# Substitutions in a minibinder against ComR

The target is the HTH-type transcriptional repressor ComR.

Target sequence: MAERGRPRNFDRAQALQKAMEVFWSKGYEAASLAELTEAMGINSPSLYGAFGSKEELFKEAVELYRDTAGGASRRALQDAATAREGIQAMLMAAADRFTSPGTPPGCMIVLGAPSGSVNHASVGGFLCDSRREMQARIQARLSAGVASGELPATTDTKSLAAFYTTVLHGMSIQARDGANRKTLQSVARQAMCAWDALTGSGPPSGVPPGPARS

Starting binder sequence: QEPLIADILKFDPDDLANTLRAFAWDIKDKKRAKEFKKAFKKFKGKKITKKDKEEIRKLLKKGAKAQ

In silico complex, binder last:
């Protein structure tokens, strides 16, 4: 019996799963082709034949991540009854996800590429679009709160979305740097302490309201 | 869902485009999901006209059915 290299009929989905785990753990640049092929159980010709390039493999891996491990915060945001509950649930789901045993700490999308490694068709631009997509989701959830009457019509949904997106991404970095789940839960709770002040949901005060912004 | 769609249409252009991409991700029907991805690529970085907003409004109504 002769081993001639891996057949082209390898399990593509399993290989992609393994590639995602390497990229999630190391990021795009630090994941060598040797590490990827070893983890995937295929050789370089099979990798290029099935996926086209390291860059295209990475983009597929990010999409798999978003469908699987990376979906929990998104669903928590969407499924909640109110915008406030959605933001809180999103941040709490992130605290659990980013510190889950047996997986790399933090978010593959936030942590996946170092600065200075990108061009327009590149990994960095793809990840930038993905991060902006998440911020747009948060803004849309806040807008639903305005539309339902939960939040004042004057709510600056763009600025509020940027703030909670910043918290979300910072939690990824904290997890990579060794923060445990309880630390991230505390960060989430502290971010929610600001909600009333940021949304203007508290009782009326003597402070005049600012002009409406479009 | 009209008040929500009206608010989304007021987003800055890049945020509006990224909202279309986000909805494409949630839509189970592959054909409709491609429509939203196509709209994202079309409107990313573009000055959004009244005609463009009407096109986007129609897409957002379709996405709202998907819940």
């Amino acid at each position: 019996m002769a081993e001639r290299g891996r057949p082209r009929n390898f399990d593509r989905a399993q290989a992609l799963q393994k590639a995602m785990e390497v990229f999630w753990s190391k990021g795009y640049e630090a994941a060598s082709l040797a590490e990827l092929t070893e983890a995937m159980g295929i050789n370089s010709p099979s990798l290029y034949g099935a996926f086209g390039s390291k860059e295209e493999l990475f983009k597929e891996a990010v999409e798999l991540y978003r469908d699987t491990a990376g979906g929990a915060s998104r669903r928590a945001l969407q499924d909640a009854a109110t915008a406030r509950e959605g933001i809180q649930a999103m941040l709490m789901a992130a605290a659990d996800r980013f510190t889950s045993p047996g997986t790399p700490p933090g978010c593959m999308i936030v942590l996946g590429a170092p600065s200075g490694s990108v061009n327009h068709a590149s990994v960095g631009g793809f990840l930038c679009d993905s991060r902006r997509e998440m911020q747009a989701r948060i803004q849309a959830r806040l807008s639903a709160g305005v539309a339902s009457g939960e939040l004042p019509a004057t709510t600056d949904t763009k600025s509020l979305a940027a703030f909670y997106t910043t918290v979300l991404h910072g939690m990824s970095i904290q997890a990579r740097d060794g923060a445990n789940r309880k630390t991230l839960q505390s960060v989430a709770r502290q971010a929610m302490c600001a909600w009333d002040a940021l949304t203007g949901s508290g009782p009326p005060s003597g402070v005049p309201p600012g002009p409406a912004r479009s | 869902q009209e008040p929500l769609i009206a608010d989304i249409l007021k987003f800055d252009p890049d945020d509006l485009a990224n909202t279309l991409r986000a909805f494409a991700w949630d839509i189970k029907d592959k054909k409709r999901a491609k429509e939203f991805k196509k709209a994202f690529k079309k409107f990313k970085g573009k000055k959004i006209t009244k005609k463009d907003k009407e096109e986007i409004r129609k897409l957002l109504k379709k996405g709202a059915k998907a819940q």

All structures and effects are computed rather than measured, with each effect drawn from a comparison of predicted interfaces.

## F to S at position 11

Changing F to S at position 11, in a binder loop, is predicted to be harmful. Serine replaces an aromatic ring with a small polar group. Neither this mutant nor its parent, the starting design, can be placed reliably on ComR, so no specific contact explains the loss.

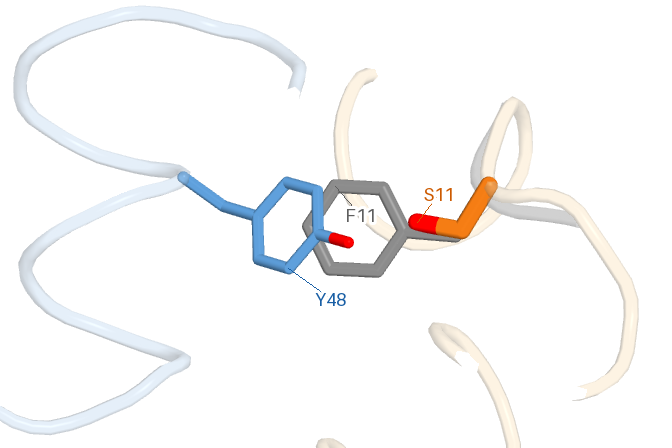
F to S at position 11 near target Y48, with the parent laid onto the mutant's pose, the old side chain gray, the new one orange and target residues blue. The close-ups each come from a single predicted structure, whose polar contacts are dashed; the text goes by what most predictions agree on, which may be fewer bonds.

## F to Q at position 11

The substitution of F to Q at position 11 has a negative predicted effect. Glutamine is longer than serine but still polar, and the binder's placement remains uncertain.

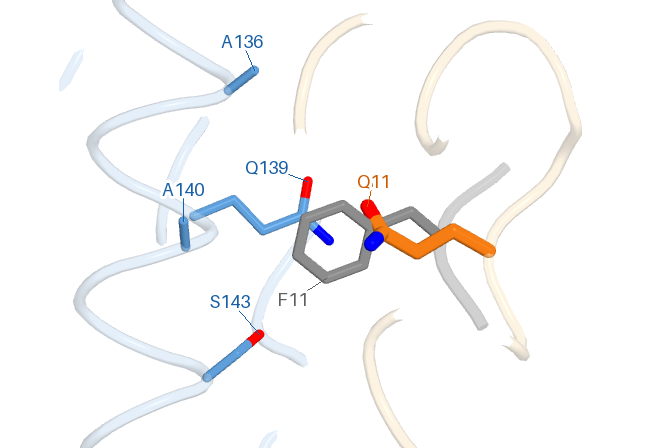
F to Q at position 11, with target A136, Q139, A140 and S143.

## A to R at position 22

In the binder's second helix, A to R at position 22 gives a predicted loss. A methyl group becomes a long, positively charged side chain, but neither model is certain enough to show what it meets.

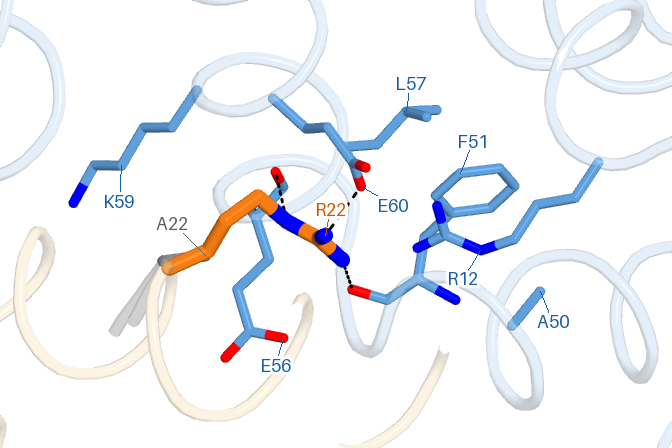
A to R at position 22, with the parent laid onto the mutant's pose near target F51, E56, L57 and E60.

## F to A at position 11

The mutant with F to A at position 11 is predicted to be deleterious. Again there are no dependable contacts to compare. Since alanine, serine and glutamine all fall below phenylalanine, the position probably benefits from a large hydrophobic side chain.

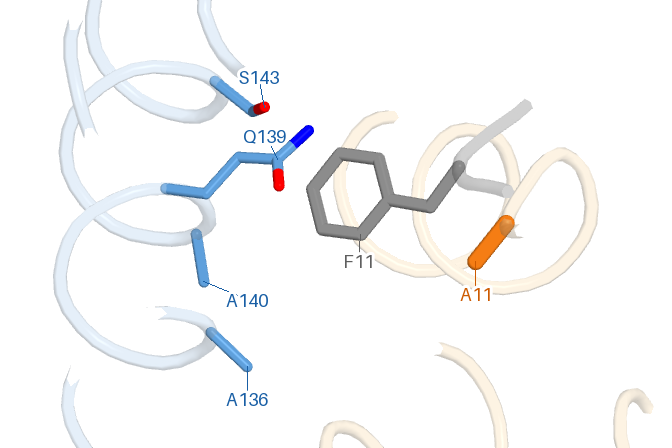
F to A at position 11, beside target A136, Q139, A140 and S143.

## D to E at position 26

For D to E at position 26, in the second helix, the predicted effect is negative. Glutamate keeps the charge and adds a methylene group, so reach may matter here, although the binding geometry is unresolved.

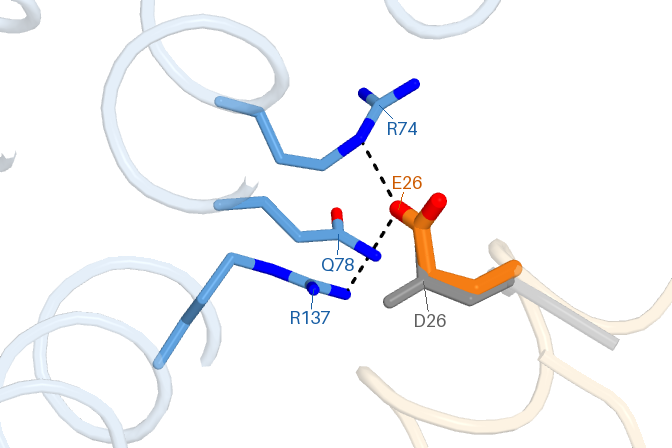
D to E at position 26, with target R74, Q78 and R137.

## D to S at position 15

Changing D to S at position 15, early in the second helix, is predicted to be harmful. The binder gives up a negative charge and still has no well-defined position on the target.

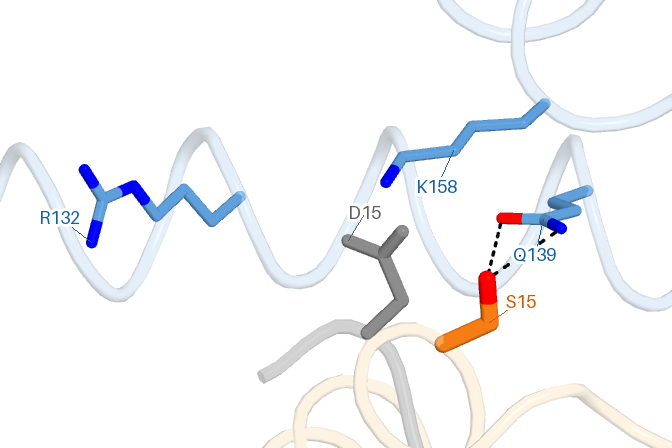
D to S at position 15, with target R132, Q139 and K158.

## D to A at position 7

In the first helix, D to A at position 7 is predicted to be beneficial. The binder now takes a credible position, with its A7 just grazing target S143. So light a contact hardly explains the gain. Alanine may instead stabilize the helix, or spare the interface the cost of partly burying a charge. This mutant becomes the parent.

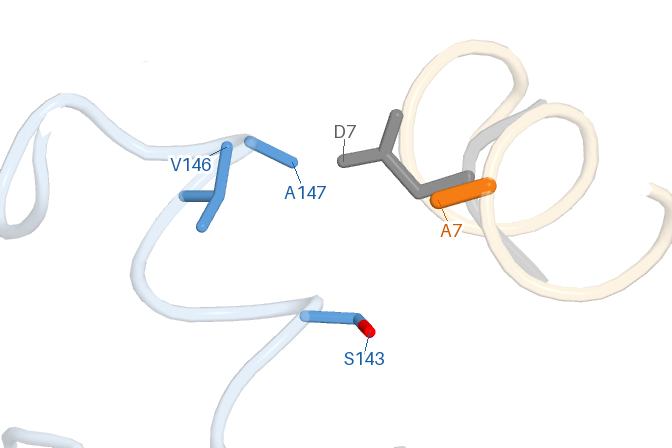
D to A at position 7, with target S143, V146 and A147.

## A to W at position 22

The substitution of A to W at position 22 brings a predicted loss. In the parent, A22 rests against target R137 and forms a backbone hydrogen bond with it. With tryptophan, the placement becomes uncertain, suggesting that this close approach leaves little room for an indole ring.

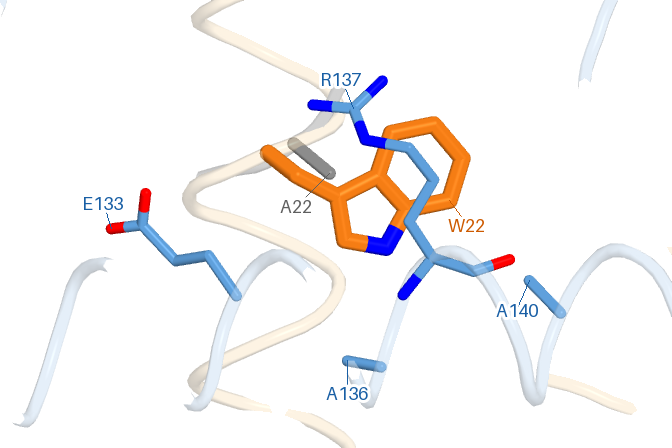
A to W at position 22, with target E133, A136, R137 and A140.

## D to Y at position 26

Changing D to Y at position 26 is predicted to be strongly deleterious. Binder D26 makes a hydrogen bond to target Q78 and a salt bridge with target R137. Tyrosine is bulky and uncharged, so it cannot supply that ion pair, and the mutant has no reliable binding mode.

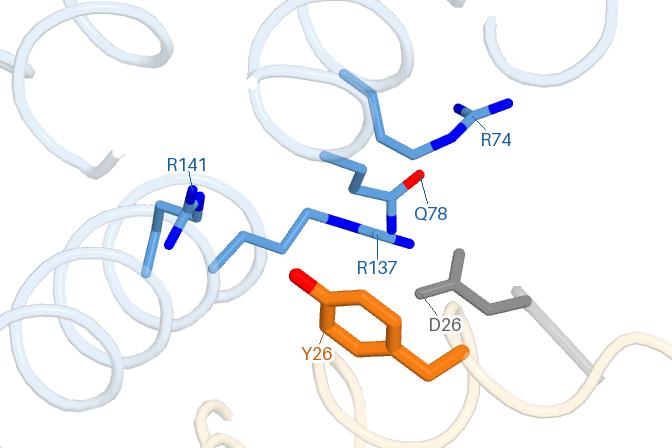
D to Y at position 26, with the mutant laid onto the parent's pose beside target R74, Q78, R137 and R141.

## K to T at position 44

A large predicted loss follows from K to T at position 44. In the parent, this loop lysine forms a salt bridge with target D129. Threonine has neither its charge nor its reach, which may be why the modelled complex becomes uncertain.

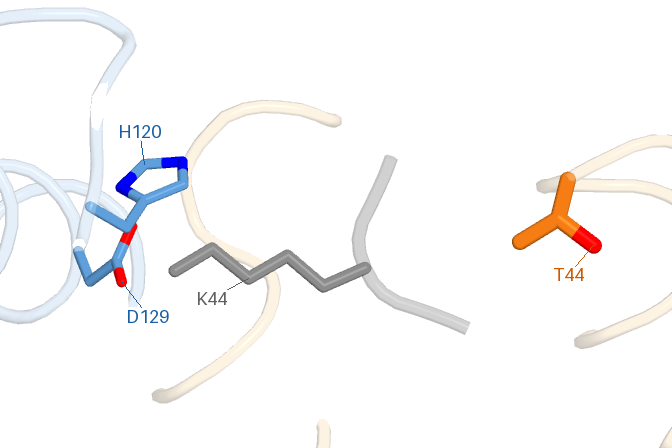
K to T at position 44, with the mutant laid onto the parent's pose beside target H120 and D129.

## D to Y at position 15

For D to Y at position 15, the predicted effect is strongly negative. The parent's D15 pairs with the positive charge of target K158. A neutral aromatic ring cannot form this salt bridge, and the mutant no longer docks convincingly.

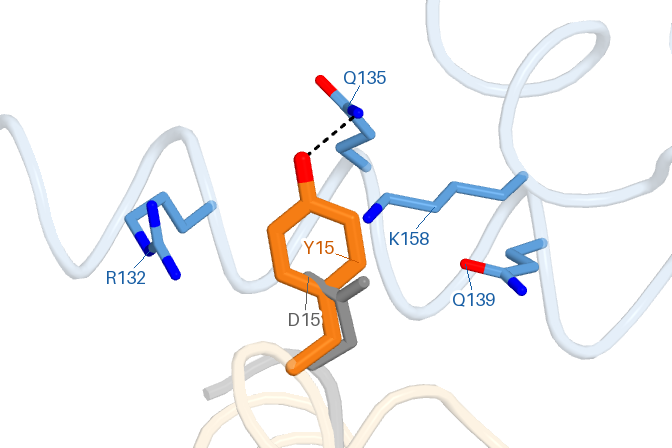
D to Y at position 15, with target R132, Q135, Q139 and K158.

## D to L at position 15

The substitution of D to L at position 15 is predicted to be very harmful. Leucine is closer to aspartate in size, yet it too offers target K158 no charge and leaves the placement in doubt. The losses with serine, tyrosine and leucine together point to the carboxylate as the useful feature.

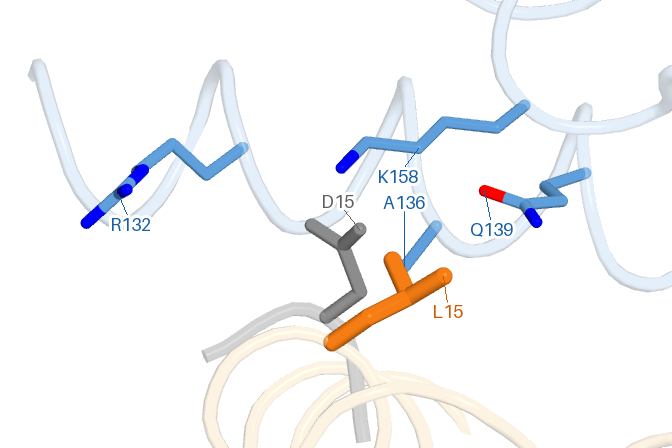
D to L at position 15, with target R132, A136, Q139 and K158.

## D to G at position 14

Changing D to G at position 14, in the second helix, is predicted to be neutral. Binder D14 lies against target R132 and forms a salt bridge with it, whereas glycine makes no lasting contact. This ion pair appears dispensable, perhaps because its attraction only just repays the cost of displacing water. The parent keeps D14.

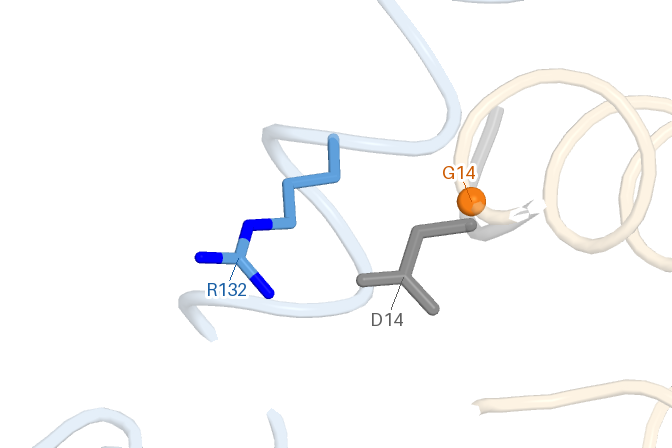
D to G at position 14, with target R132.

## D to S at position 26

The mutant with D to S at position 26 shows a large predicted loss. Serine can form hydrogen bonds, but it cannot replace the salt bridge to target R137, and the binder's orientation becomes unclear. Taken with glutamate and tyrosine, it suggests that both the charge and the length of aspartate matter.

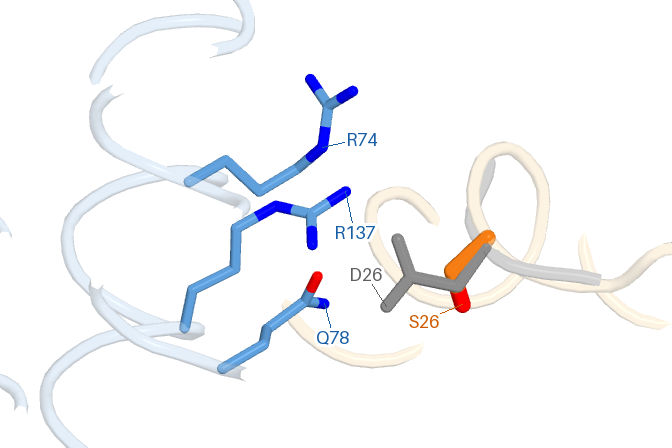
D to S at position 26, with the mutant laid onto the parent's pose beside target R74, Q78 and R137.

## A to L at position 22

The substitution of A to L at position 22 is predicted to be strongly deleterious. Alanine's close fit against target R137 gives way to a poorly defined complex. Arginine, tryptophan and leucine differ chemically but are all larger than alanine, so crowding is a plausible common cause.

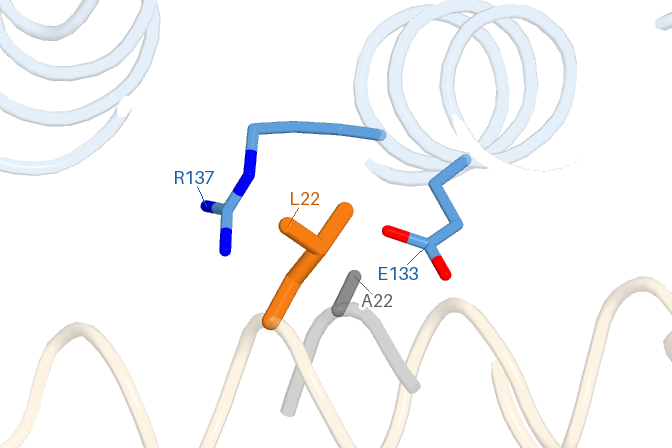
A to L at position 22, with target E133 and R137.

## N to Y at position 18

Changing N to Y at position 18, in the second helix, gives a large predicted gain. Asparagine sits against target R132 and E133. Tyrosine keeps both contacts and extends to target D129, adding packing and a hydrogen bond. Its ring probably suits the aliphatic portions of these charged side chains, while its hydroxyl suits their polar surroundings. Binder D14 stops packing against target R132, apparently at little cost. This mutant becomes the parent.

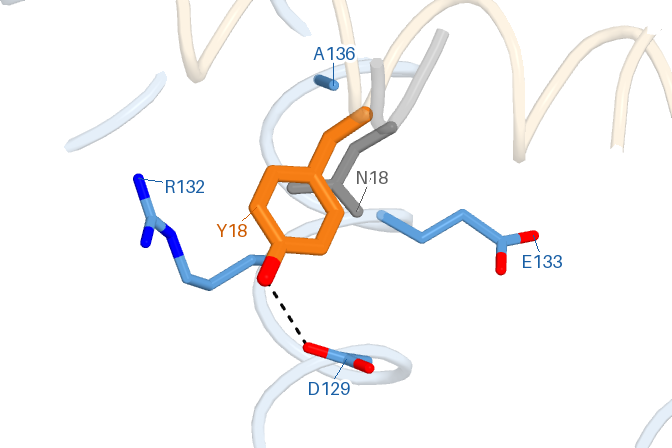
N to Y at position 18, with target D129, R132, E133 and A136.

## F to L at position 11 and D to L at position 15

Together, F to L at position 11 and D to L at position 15 are predicted to be very harmful. Binder F11 covers target Q139, A140 and S143, whereas L11 holds no consistent contact. At position 15, the salt bridge to target K158 gives way to glancing contacts with target A136 and Q139. Binder L4 also loses its packing against target S143, while binder F40 gains contact with target D129.

The loss cannot be divided between the substitutions, although D to L at position 15 is deleterious alone in the previous parent. Neither is carried forward.

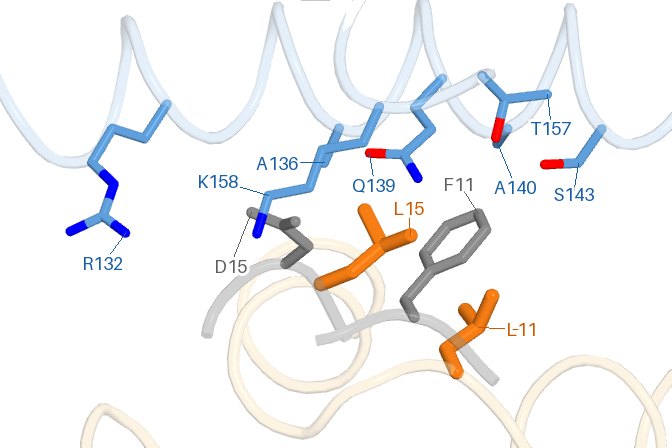
F to L at position 11 and D to L at position 15, with target residues including A136, Q139, A140, S143 and K158.

## R to L at position 21 and R to I at position 32

The combination of R to L at position 21 and R to I at position 32 is predicted to be helpful. In the second helix, binder R21 leans against target E133 and forms a salt bridge with it, but also lies near the like charge of target R66. Leucine keeps the packing and removes both the attraction and the repulsion, which may be a favorable trade.

Position 32, in the third helix, has no persistent target contact as either residue, although binder F40 in that helix now meets target D129. Neither substitution is tested alone, so the gain belongs to the pair, and both are kept.

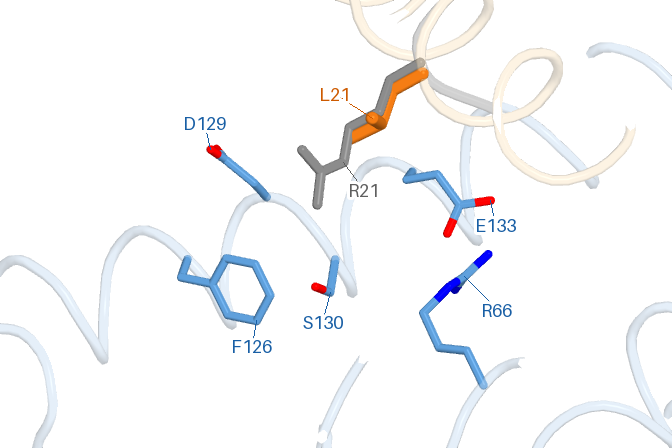
R to L at position 21, with target R66, F126, D129, S130 and E133.

## The resulting design

The best design of the series combines D to A at position 7, N to Y at position 18, R to L at position 21 and R to I at position 32. It shows a large predicted gain over the start, and its interface is modelled with confidence.

Final binder sequence: QEPLIAAILKFDPDDLAYTLLAFAWDIKDKKIAKEFKKAFKKFKGKKITKKDKEEIRKLLKKGAKAQ

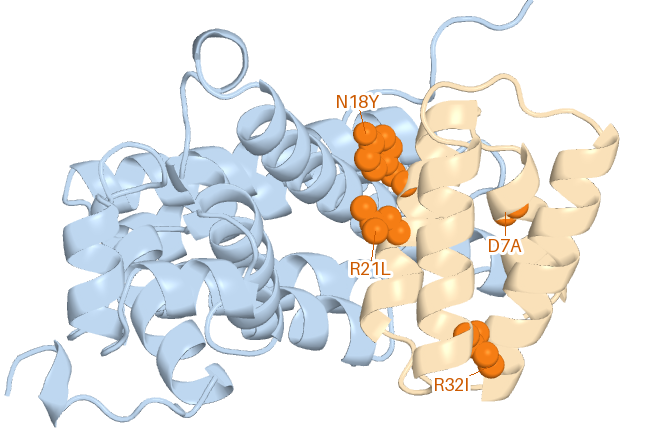
The whole final complex, with ComR pale blue, the binder pale orange and side chains that differ from the start as orange spheres.

## What the predictions favor against ComR

The binder's second helix carries most of the interface. The predictions favor tyrosine at position 18 against target D129, R132 and E133, and a small alanine at position 22 against target E133 and R137. On either side, they favor aspartate at position 15 for target K158 and at position 26 for target Q78 and R137. In the loops, they favor phenylalanine at position 11 against target Q139 and S143, and lysine at position 44 opposite target D129. Alanine is preferred to aspartate at position 7, and binder L21 and I32 are preferred as a pair to two arginines.

Other modelled contacts are untested by substitution: binder L4 with target S143 and A144, binder D12 with target K158, binder F23 with target A140, binder W25 with target E63 and R66, and binder F40 with target D129.

The predictions argue against enlarging binder position 22, lengthening the acid at 26, removing the charge at 15, 26 or 44, or putting a small or polar residue at 11. They favor particular, well-placed salt bridges over charge in general, since those made by binder D14 and R21 appear dispensable.